Designing a minibinder against a Cellulomonas SAF domain-containing protein

The starting design was an 81-residue helical minibinder, modelled against a SAF domain-containing protein from Cellulomonas.

Target sequence: MARGVGQRPHAVVVLARDVPYGATLTEQDLTVGDVALDPTIESIPAEQLEGLVGQVAGATLVVGSVLAPAQVGPAGPPLAGEVLVPLPLEPARMPAGGLTAGDRLLVVDTPAAQAEPPKETPVTLEASVARVGAPDLNGVVVVDLVAAAEDGPALAARAATGRFALVVLPAGEER

Starting binder: SSLDEENLKIFIKMIWYYAYRLDAAKDRDEKRAIFKDMVKEIKKEIKDERERNFYYQNAINFAGSYLPGSEAREILEEVIQ

Computed backbone of the complex, before any changes:
């Protein structure tokens, strides 16, 4: 390497392919890159690559990016402070584009039969998709949702009654 | 990028209101007319074109419990052409 850019290159772990939120890392997901990084940039030395196999992505990981230690961990969702709530979806309720791990959703309350119109904005609960199960014999798919632990009971109640609608939020950084 | 907070509130209210109307509908023709009203309301109330397209897609997804997806998409196309 003839080009000096102020930092010396060293070998770090880089994503070899996209890895969705909640997925377990495999050897094929990871590779080594020689990069010159500012010392304040979090990275993982290449010699630690094998120890990452079997860890779980705590974020959606993009091919070609440098893996940071905060982006992986030993446990998948639900993490501390979270709960996992299964949501059975009939085929008619599945968004046309489907759902995939890492999708962000609002679970919007819908009225019971003969309900009074609401006076205020309906209750919503934010959740993320941890995984999408295979369809059963009736086409029902169980989607495992992750939510803040305090929202778990309300989310489970909606799953039980079926009185909800899903809004798929845009891919992005905020809530 | 994030959604406009006011537009999101408008759409959440639409979900509740139109679920209420669709649940009360007696037949498919009423369901089609109600969904058409919803799409027209999105077009009227949500000014930003990029956000409108996002809410149209979510409205199609929502309507799946009430109408075949092909019918919902046809209605959307009639309103937005």
């Amino acid at each position: 390497m003839a080009r000096g850019v102020g930092q010396r290159p060293h070998a770090v772990v880089v994503l070899a392919r996209d890895v969705p939120y909640g997925a377990t890392l495999t050897e094929q997901d990871l590779t080594v890159g020689d990069v010159a990084l500012d010392p304040t940039i979090e990275s993982i030395p290449a010699e630690q690559l094998e120890g990452l196999v079997g860890q779980v992505a705590g974020a959606t990981l993009v091919v070609g990016s440098v893996l940071a230690p905060a982006q992986v961990g030993p446990a998948g969702p639900p993490l501390a402070g979270e709960v996992l709530v299964p949501l059975p979806l009939e085929p008619a309720r599945m968004p046309a584009g489907g759902l995939t791990a890492g999708d962000r959703l609002l679970v919007v309350d819908t009225p019971a039969a003969q309900a009074e119109p609401p006076k205020e904005t309906p209750v919503t609960l934010e959740a993320s998709v941890a995984r999408v199960g295979a369809p059963d014999l009736n086409g029902v798919v169980v989607v495992d949702l992750v939510a803040a632990a305090e929202d778990g009971p309300a989310l489970a109640a909606r799953a039980a009654t079926g009185r909800f609608a899903l809004v798929v939020l845009p891919a992005g950084e905020e809530r | 990028s994030s959604l406009d907070e006011e537009n999101l509130k408008i759409f959440i209210k639409m979900i509740w209101y139109y679920a209420y109307r669709l649940d009360a509908a007696k037949d498919r023709d009423e369901k089609r007319a109600i969904f058409k009203d919803m799409v027209k309301e999105i077009k009227k109330e949500i000014k930003d074109e990029r956000e409108r397209n996002f809410y149209y897609q979510n409205a199609i997804n929502f309507a799946g419990s009430y109408l075949p997806g092909s019918e919902a998409r046809e209605i959307l196309e009639e309103v937005i052409q």

Two binder helices met the target. On helix 1, L8, F11, I12 and I15 lay against the target's strand residues L106, V108, T124 and V167, while K13, W16, A19 and Y20 met its proline-rich loop from T110 to P122. On helix 3, F54, N58, N61 and F62 touched the target at A165 to P170 and at P95 and A96. All structures and outcomes here were computed rather than measured, so real binding may differ.

Round 1. A19→V enlarged a helix 1 alanine that rested on the target's T110. Predicted effect on affinity: detrimental. Valine reached P111 as well, but the binder's F62 lost the target's A165. The branched side chain probably fitted poorly and shifted the binder. The starting design remained the current lead.

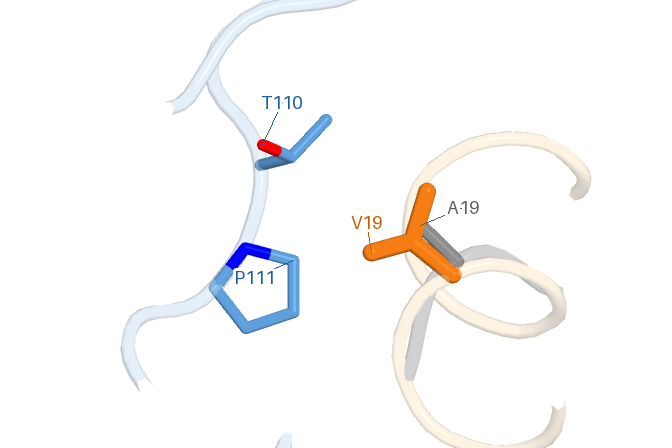
A19→V beside target T110 and P111, with the old side chain gray, the new one orange and target residues blue. Throughout, dashed lines are the polar contacts of just the one model drawn; a bond that most other predictions lack is treated as absent in the text.

Round 2. I12→L replaced a helix 1 residue that touched the target's V108, T121, P122 and T124. The computed binding call was a loss, and isoleucine stayed. Leucine kept only V108. The two are the same size, so the position of the branch likely mattered.

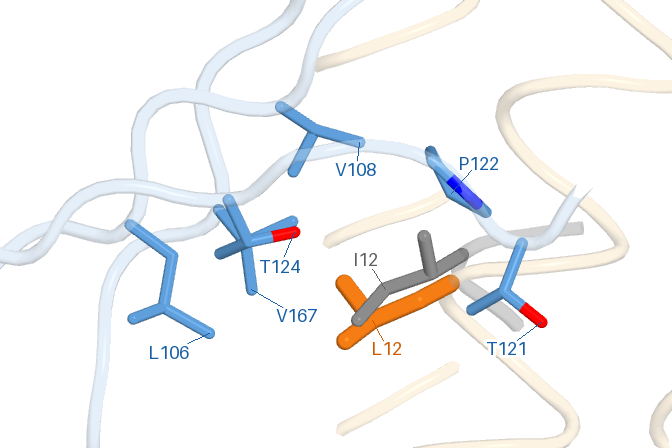
I12→L with target V108, T121, P122 and T124.

Round 3. I15→Y put an aromatic ring where helix 1 met the target's V108. Predicted binding verdict: greatly worsened, so the replacement was dropped. The binder could no longer be placed reliably, perhaps because tyrosine was too bulky and polar for this spot.

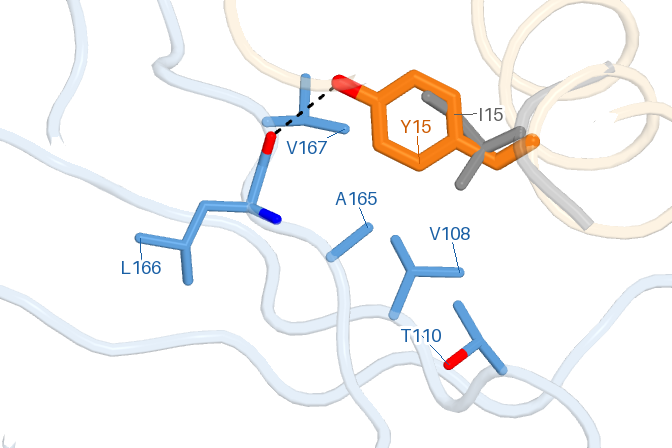
I15→Y with target V108, T110 and A165 to V167.

Round 4. N58→I changed a helix 3 asparagine that lay against the target's V167 and hydrogen-bonded to the backbone of V168. Expected effect on affinity: strongly detrimental, and N58 was retained. No trustworthy binding arrangement emerged. Isoleucine's side chain cannot hydrogen-bond, so it may have left the target's backbone without a partner.

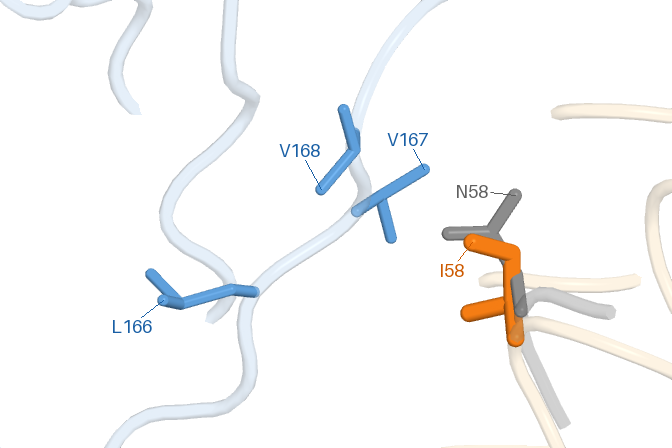
N58→I with target L166, V167 and V168.

Round 5. A19→G removed the methyl group resting on the target's T110. The predicted binding call was a large loss, and alanine stayed. Glycine made no consistent contact, although the binder's Y20 gained the target's A115. Glycine also tends to destabilize helices. Taken with valine, this suggested a space suited to one methyl group.

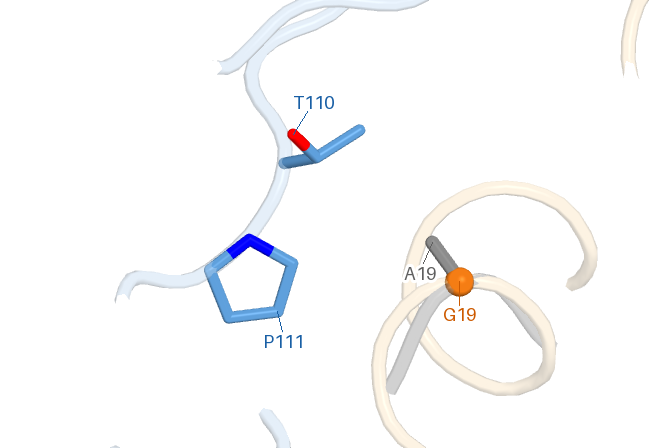
A19→G with target T110 and P111.

Round 6. D23→Q altered a helix 1 residue that only grazed the target's P111. Modelled binding verdict: about steady, leaving the current lead in place. Glutamine hydrogen-bonded to the P111 backbone, but a bond at the rim may do little more than replace one with water.

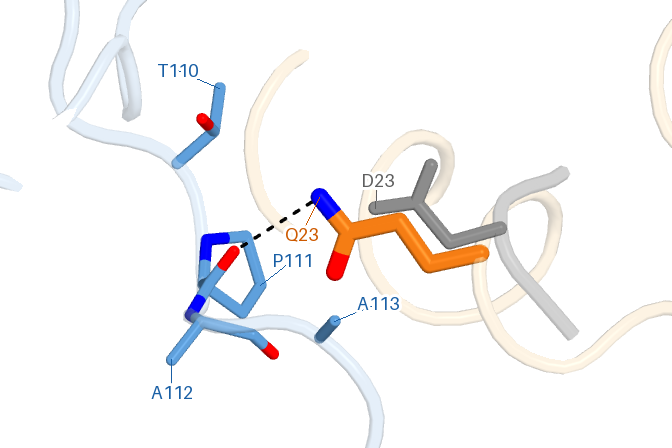
D23→Q with target T110 to A113.

Round 7. F11→M exchanged the helix 1 ring lying on the target's V167 for a flexible chain. Predicted effect on affinity: strongly detrimental, so phenylalanine stayed. Methionine held no lasting contact. Although hydrophobic, it probably lacked the broad, rigid face needed to cover the valine.

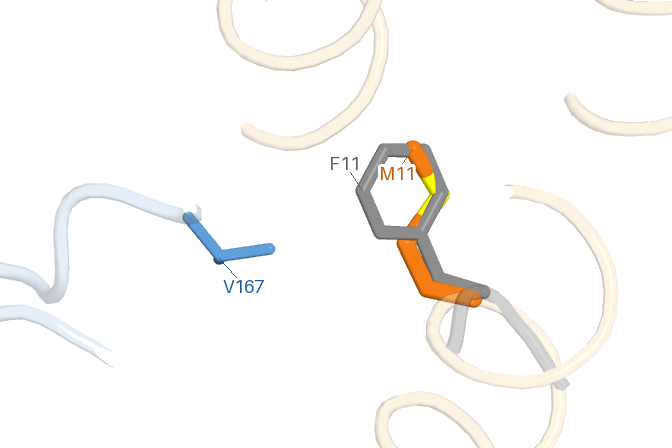
F11→M with target V167.

Round 8. G64→F added a ring where helix 3 had scarcely reached the target's A92. The computed binding call was essentially no change, and glycine stayed. Phenylalanine lay against A92 and A96, but these small side chains may have offered too little surface to bury.

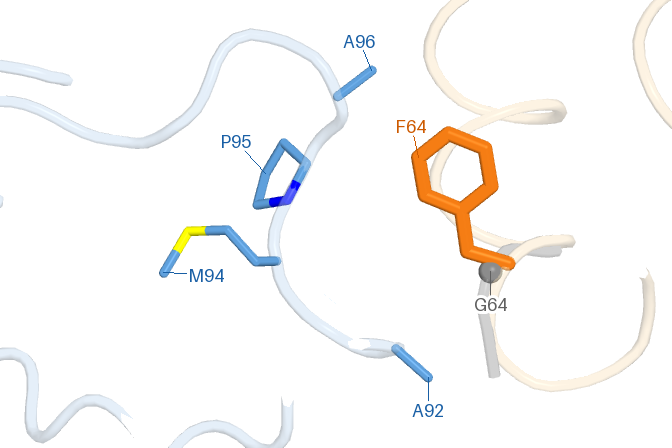
G64→F with target A92 and M94 to A96.

Round 9. L3→E put a charge in the binder's N-terminal loop, where leucine touched the target's P170. Predicted binding verdict: worsened, and the replacement was discarded. Glutamate made no stable contact, presumably preferring water to the nonpolar proline ring.

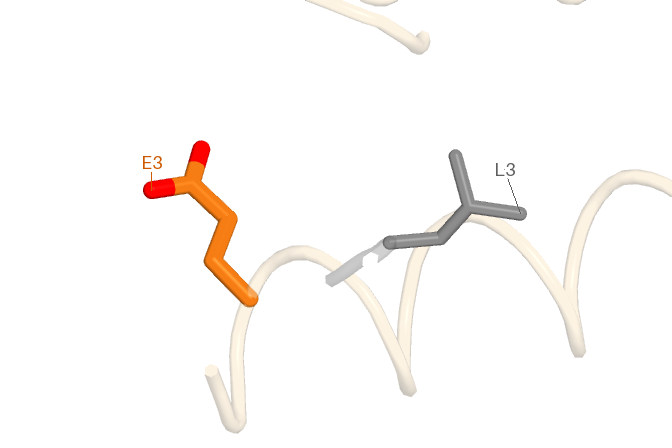
L3→E, with the old binder laid onto the new pose and no target residue near enough to draw.

Round 10. S65→A removed a hydroxyl on helix 3 that was in marginal contact with the target's A92 and R93. Effect on affinity: little or none expected, so serine stayed. Alanine brushed the same pair, suggesting that the hydroxyl contributed little.

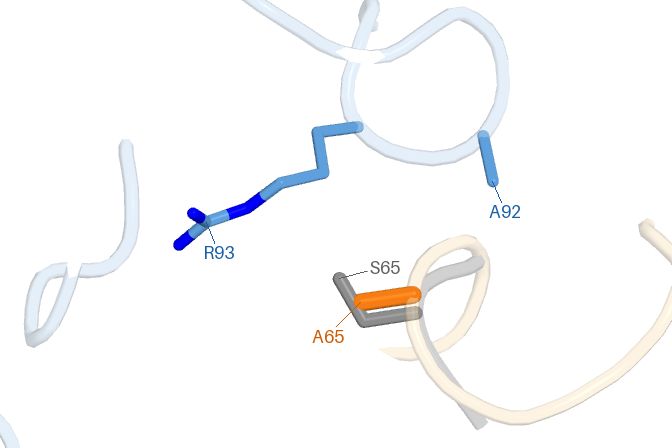
S65→A with target A92 and R93.

Round 11. L8→I moved the branch of a helix 1 side chain that sat against the target's L106. The modelled binding call was a loss, and leucine was kept. Isoleucine only skimmed L106, probably because its bulk lies nearer the backbone. As in round 2, these isomers were not interchangeable.

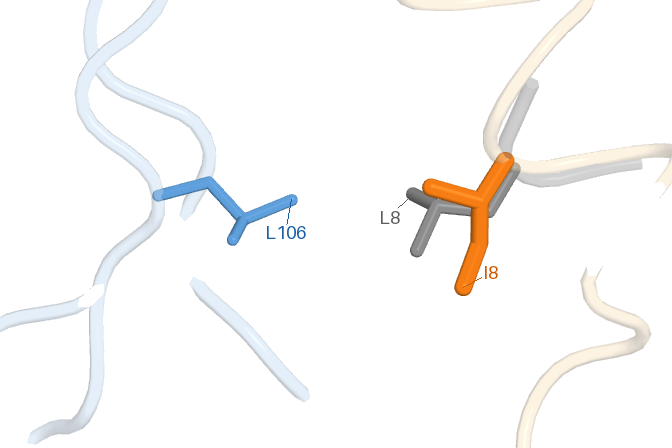
L8→I with target L106.

Round 12. Y20→W enlarged a helix 1 ring that touched the target's P111. Predicted binding verdict: improved, and this design became the current lead. Tryptophan kept P111 and added P117. Prolines stack well on aromatic faces, and the larger ring likely bridged the two.

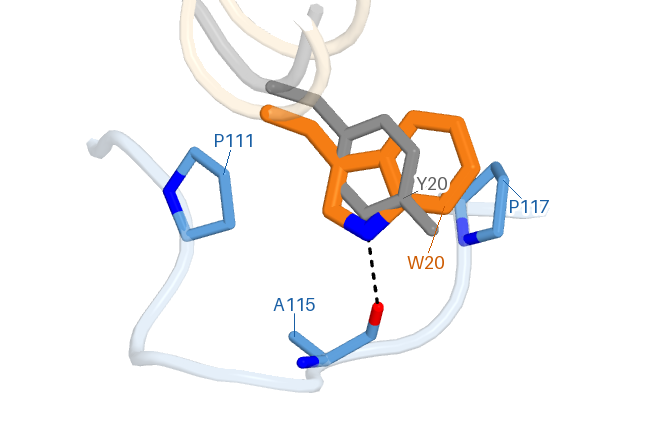
Y20→W with target P111, A115 and P117.

Round 13. W16→Y shrank a helix 1 ring that, in the current lead, touched the target's D109, T110, P111, P118 and P122. Predicted effect on affinity: beneficial, so Y16 was carried forward with W20. Tyrosine kept all five contacts and added E120, with a hydrogen bond. The smaller ring may have let the loop settle better around the two binder aromatics.

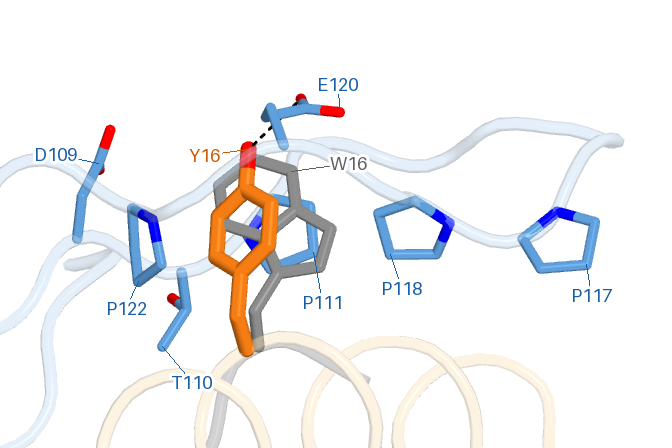
W16→Y with target D109 to P111, P118, E120 and P122.

Round 14. G64→Q returned to the helix 3 glycine at the fringe of the target's A92. The predicted binding call was roughly no change, and the current lead stood. Glutamine hydrogen-bonded to the backbone of A92 and M94. Since neither polar nor aromatic contacts had helped here, the position seemed peripheral.

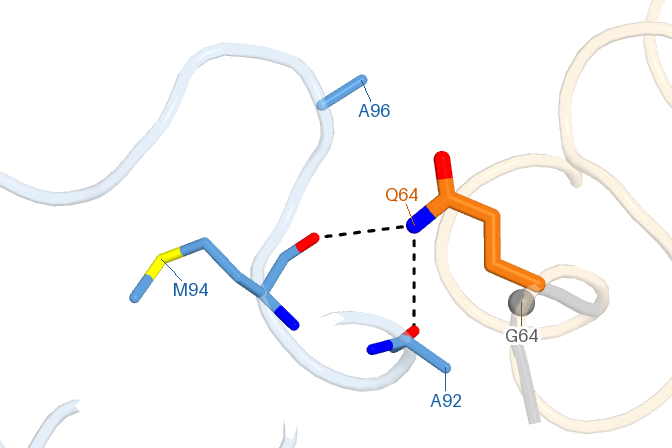
G64→Q with target A92, M94 and A96.

Round 15. W20→Y restored the original residue, now alongside Y16. In the current lead, W20 touched the target's Q114, E116, P117 and P118 and hydrogen-bonded to the Q114 backbone. Computed binding verdict: greatly worsened, so tryptophan stayed. Tyrosine reached only P111, and the binder's Y16 lost its packing against the target's E120. W20 probably held the loop in a shape that also served Y16.

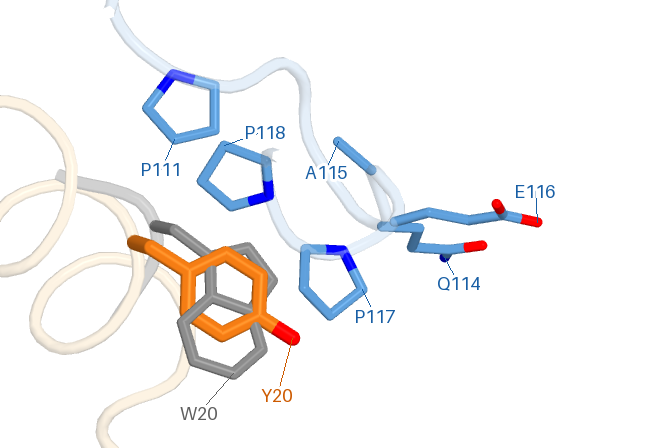
W20→Y with target P111 and Q114 to P118.

Round 16. Y16→H replaced the ring that lay among the target's D109 to P111, P118, E120 and P122 and hydrogen-bonded to E120. Effect on affinity: little or none expected, and Y16 was retained. Histidine kept T110 and the three prolines and bonded to the D109 backbone instead, while the binder's K13 lost the target's T121. The E120 bond thus appeared replaceable, with either compact polar ring fitting.

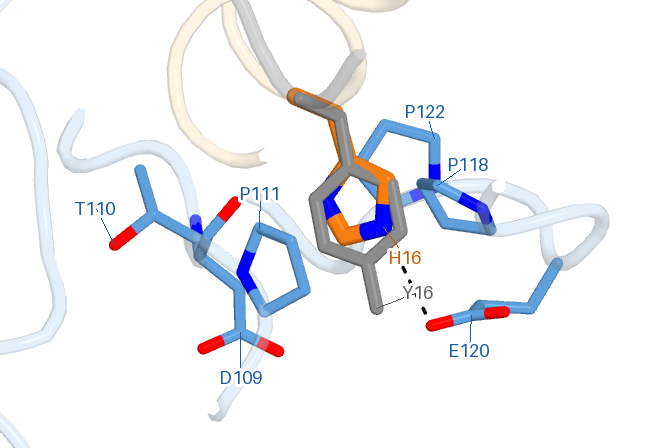
Y16→H with target D109 to P111, P118, E120 and P122.

The best design overall came from round 13 and carried W16→Y + Y20→W. It was predicted to bind far better than the start, with a confidently modelled interface.

Final binder: SSLDEENLKIFIKMIYYYAWRLDAAKDRDEKRAIFKDMVKEIKKEIKDERERNFYYQNAINFAGSYLPGSEAREILEEVIQ

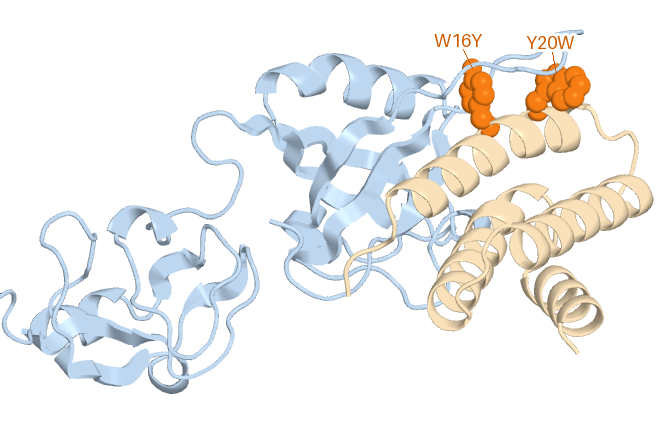
The whole final complex, with the target pale blue, the binder pale orange and the changed side chains as orange spheres.

Against this target, the predictions favor closely fitted hydrophobic side chains over the strands: binder L8 on target L106, F11 on V167, and I12 and I15 on V108. They also favor a nonpolar L3 at the target's P170 and a hydrogen-bonding N58 at its V168 backbone. The binder's F54, N61 and F62 contributed contacts but were never varied. For the proline-rich loop, the preferred binder residues were tryptophan at 20, alanine at 19, and tyrosine or histidine at 16, judged with W20 present.

The predictions argue against swapping leucine and isoleucine at 8 or 12, losing the ring at 11, adding one at 15, resizing 19, putting glutamate at 3, or making 58 nonpolar. Replacements at binder positions 23, 64 and 65 brought no clear predicted benefit, even when they added contacts.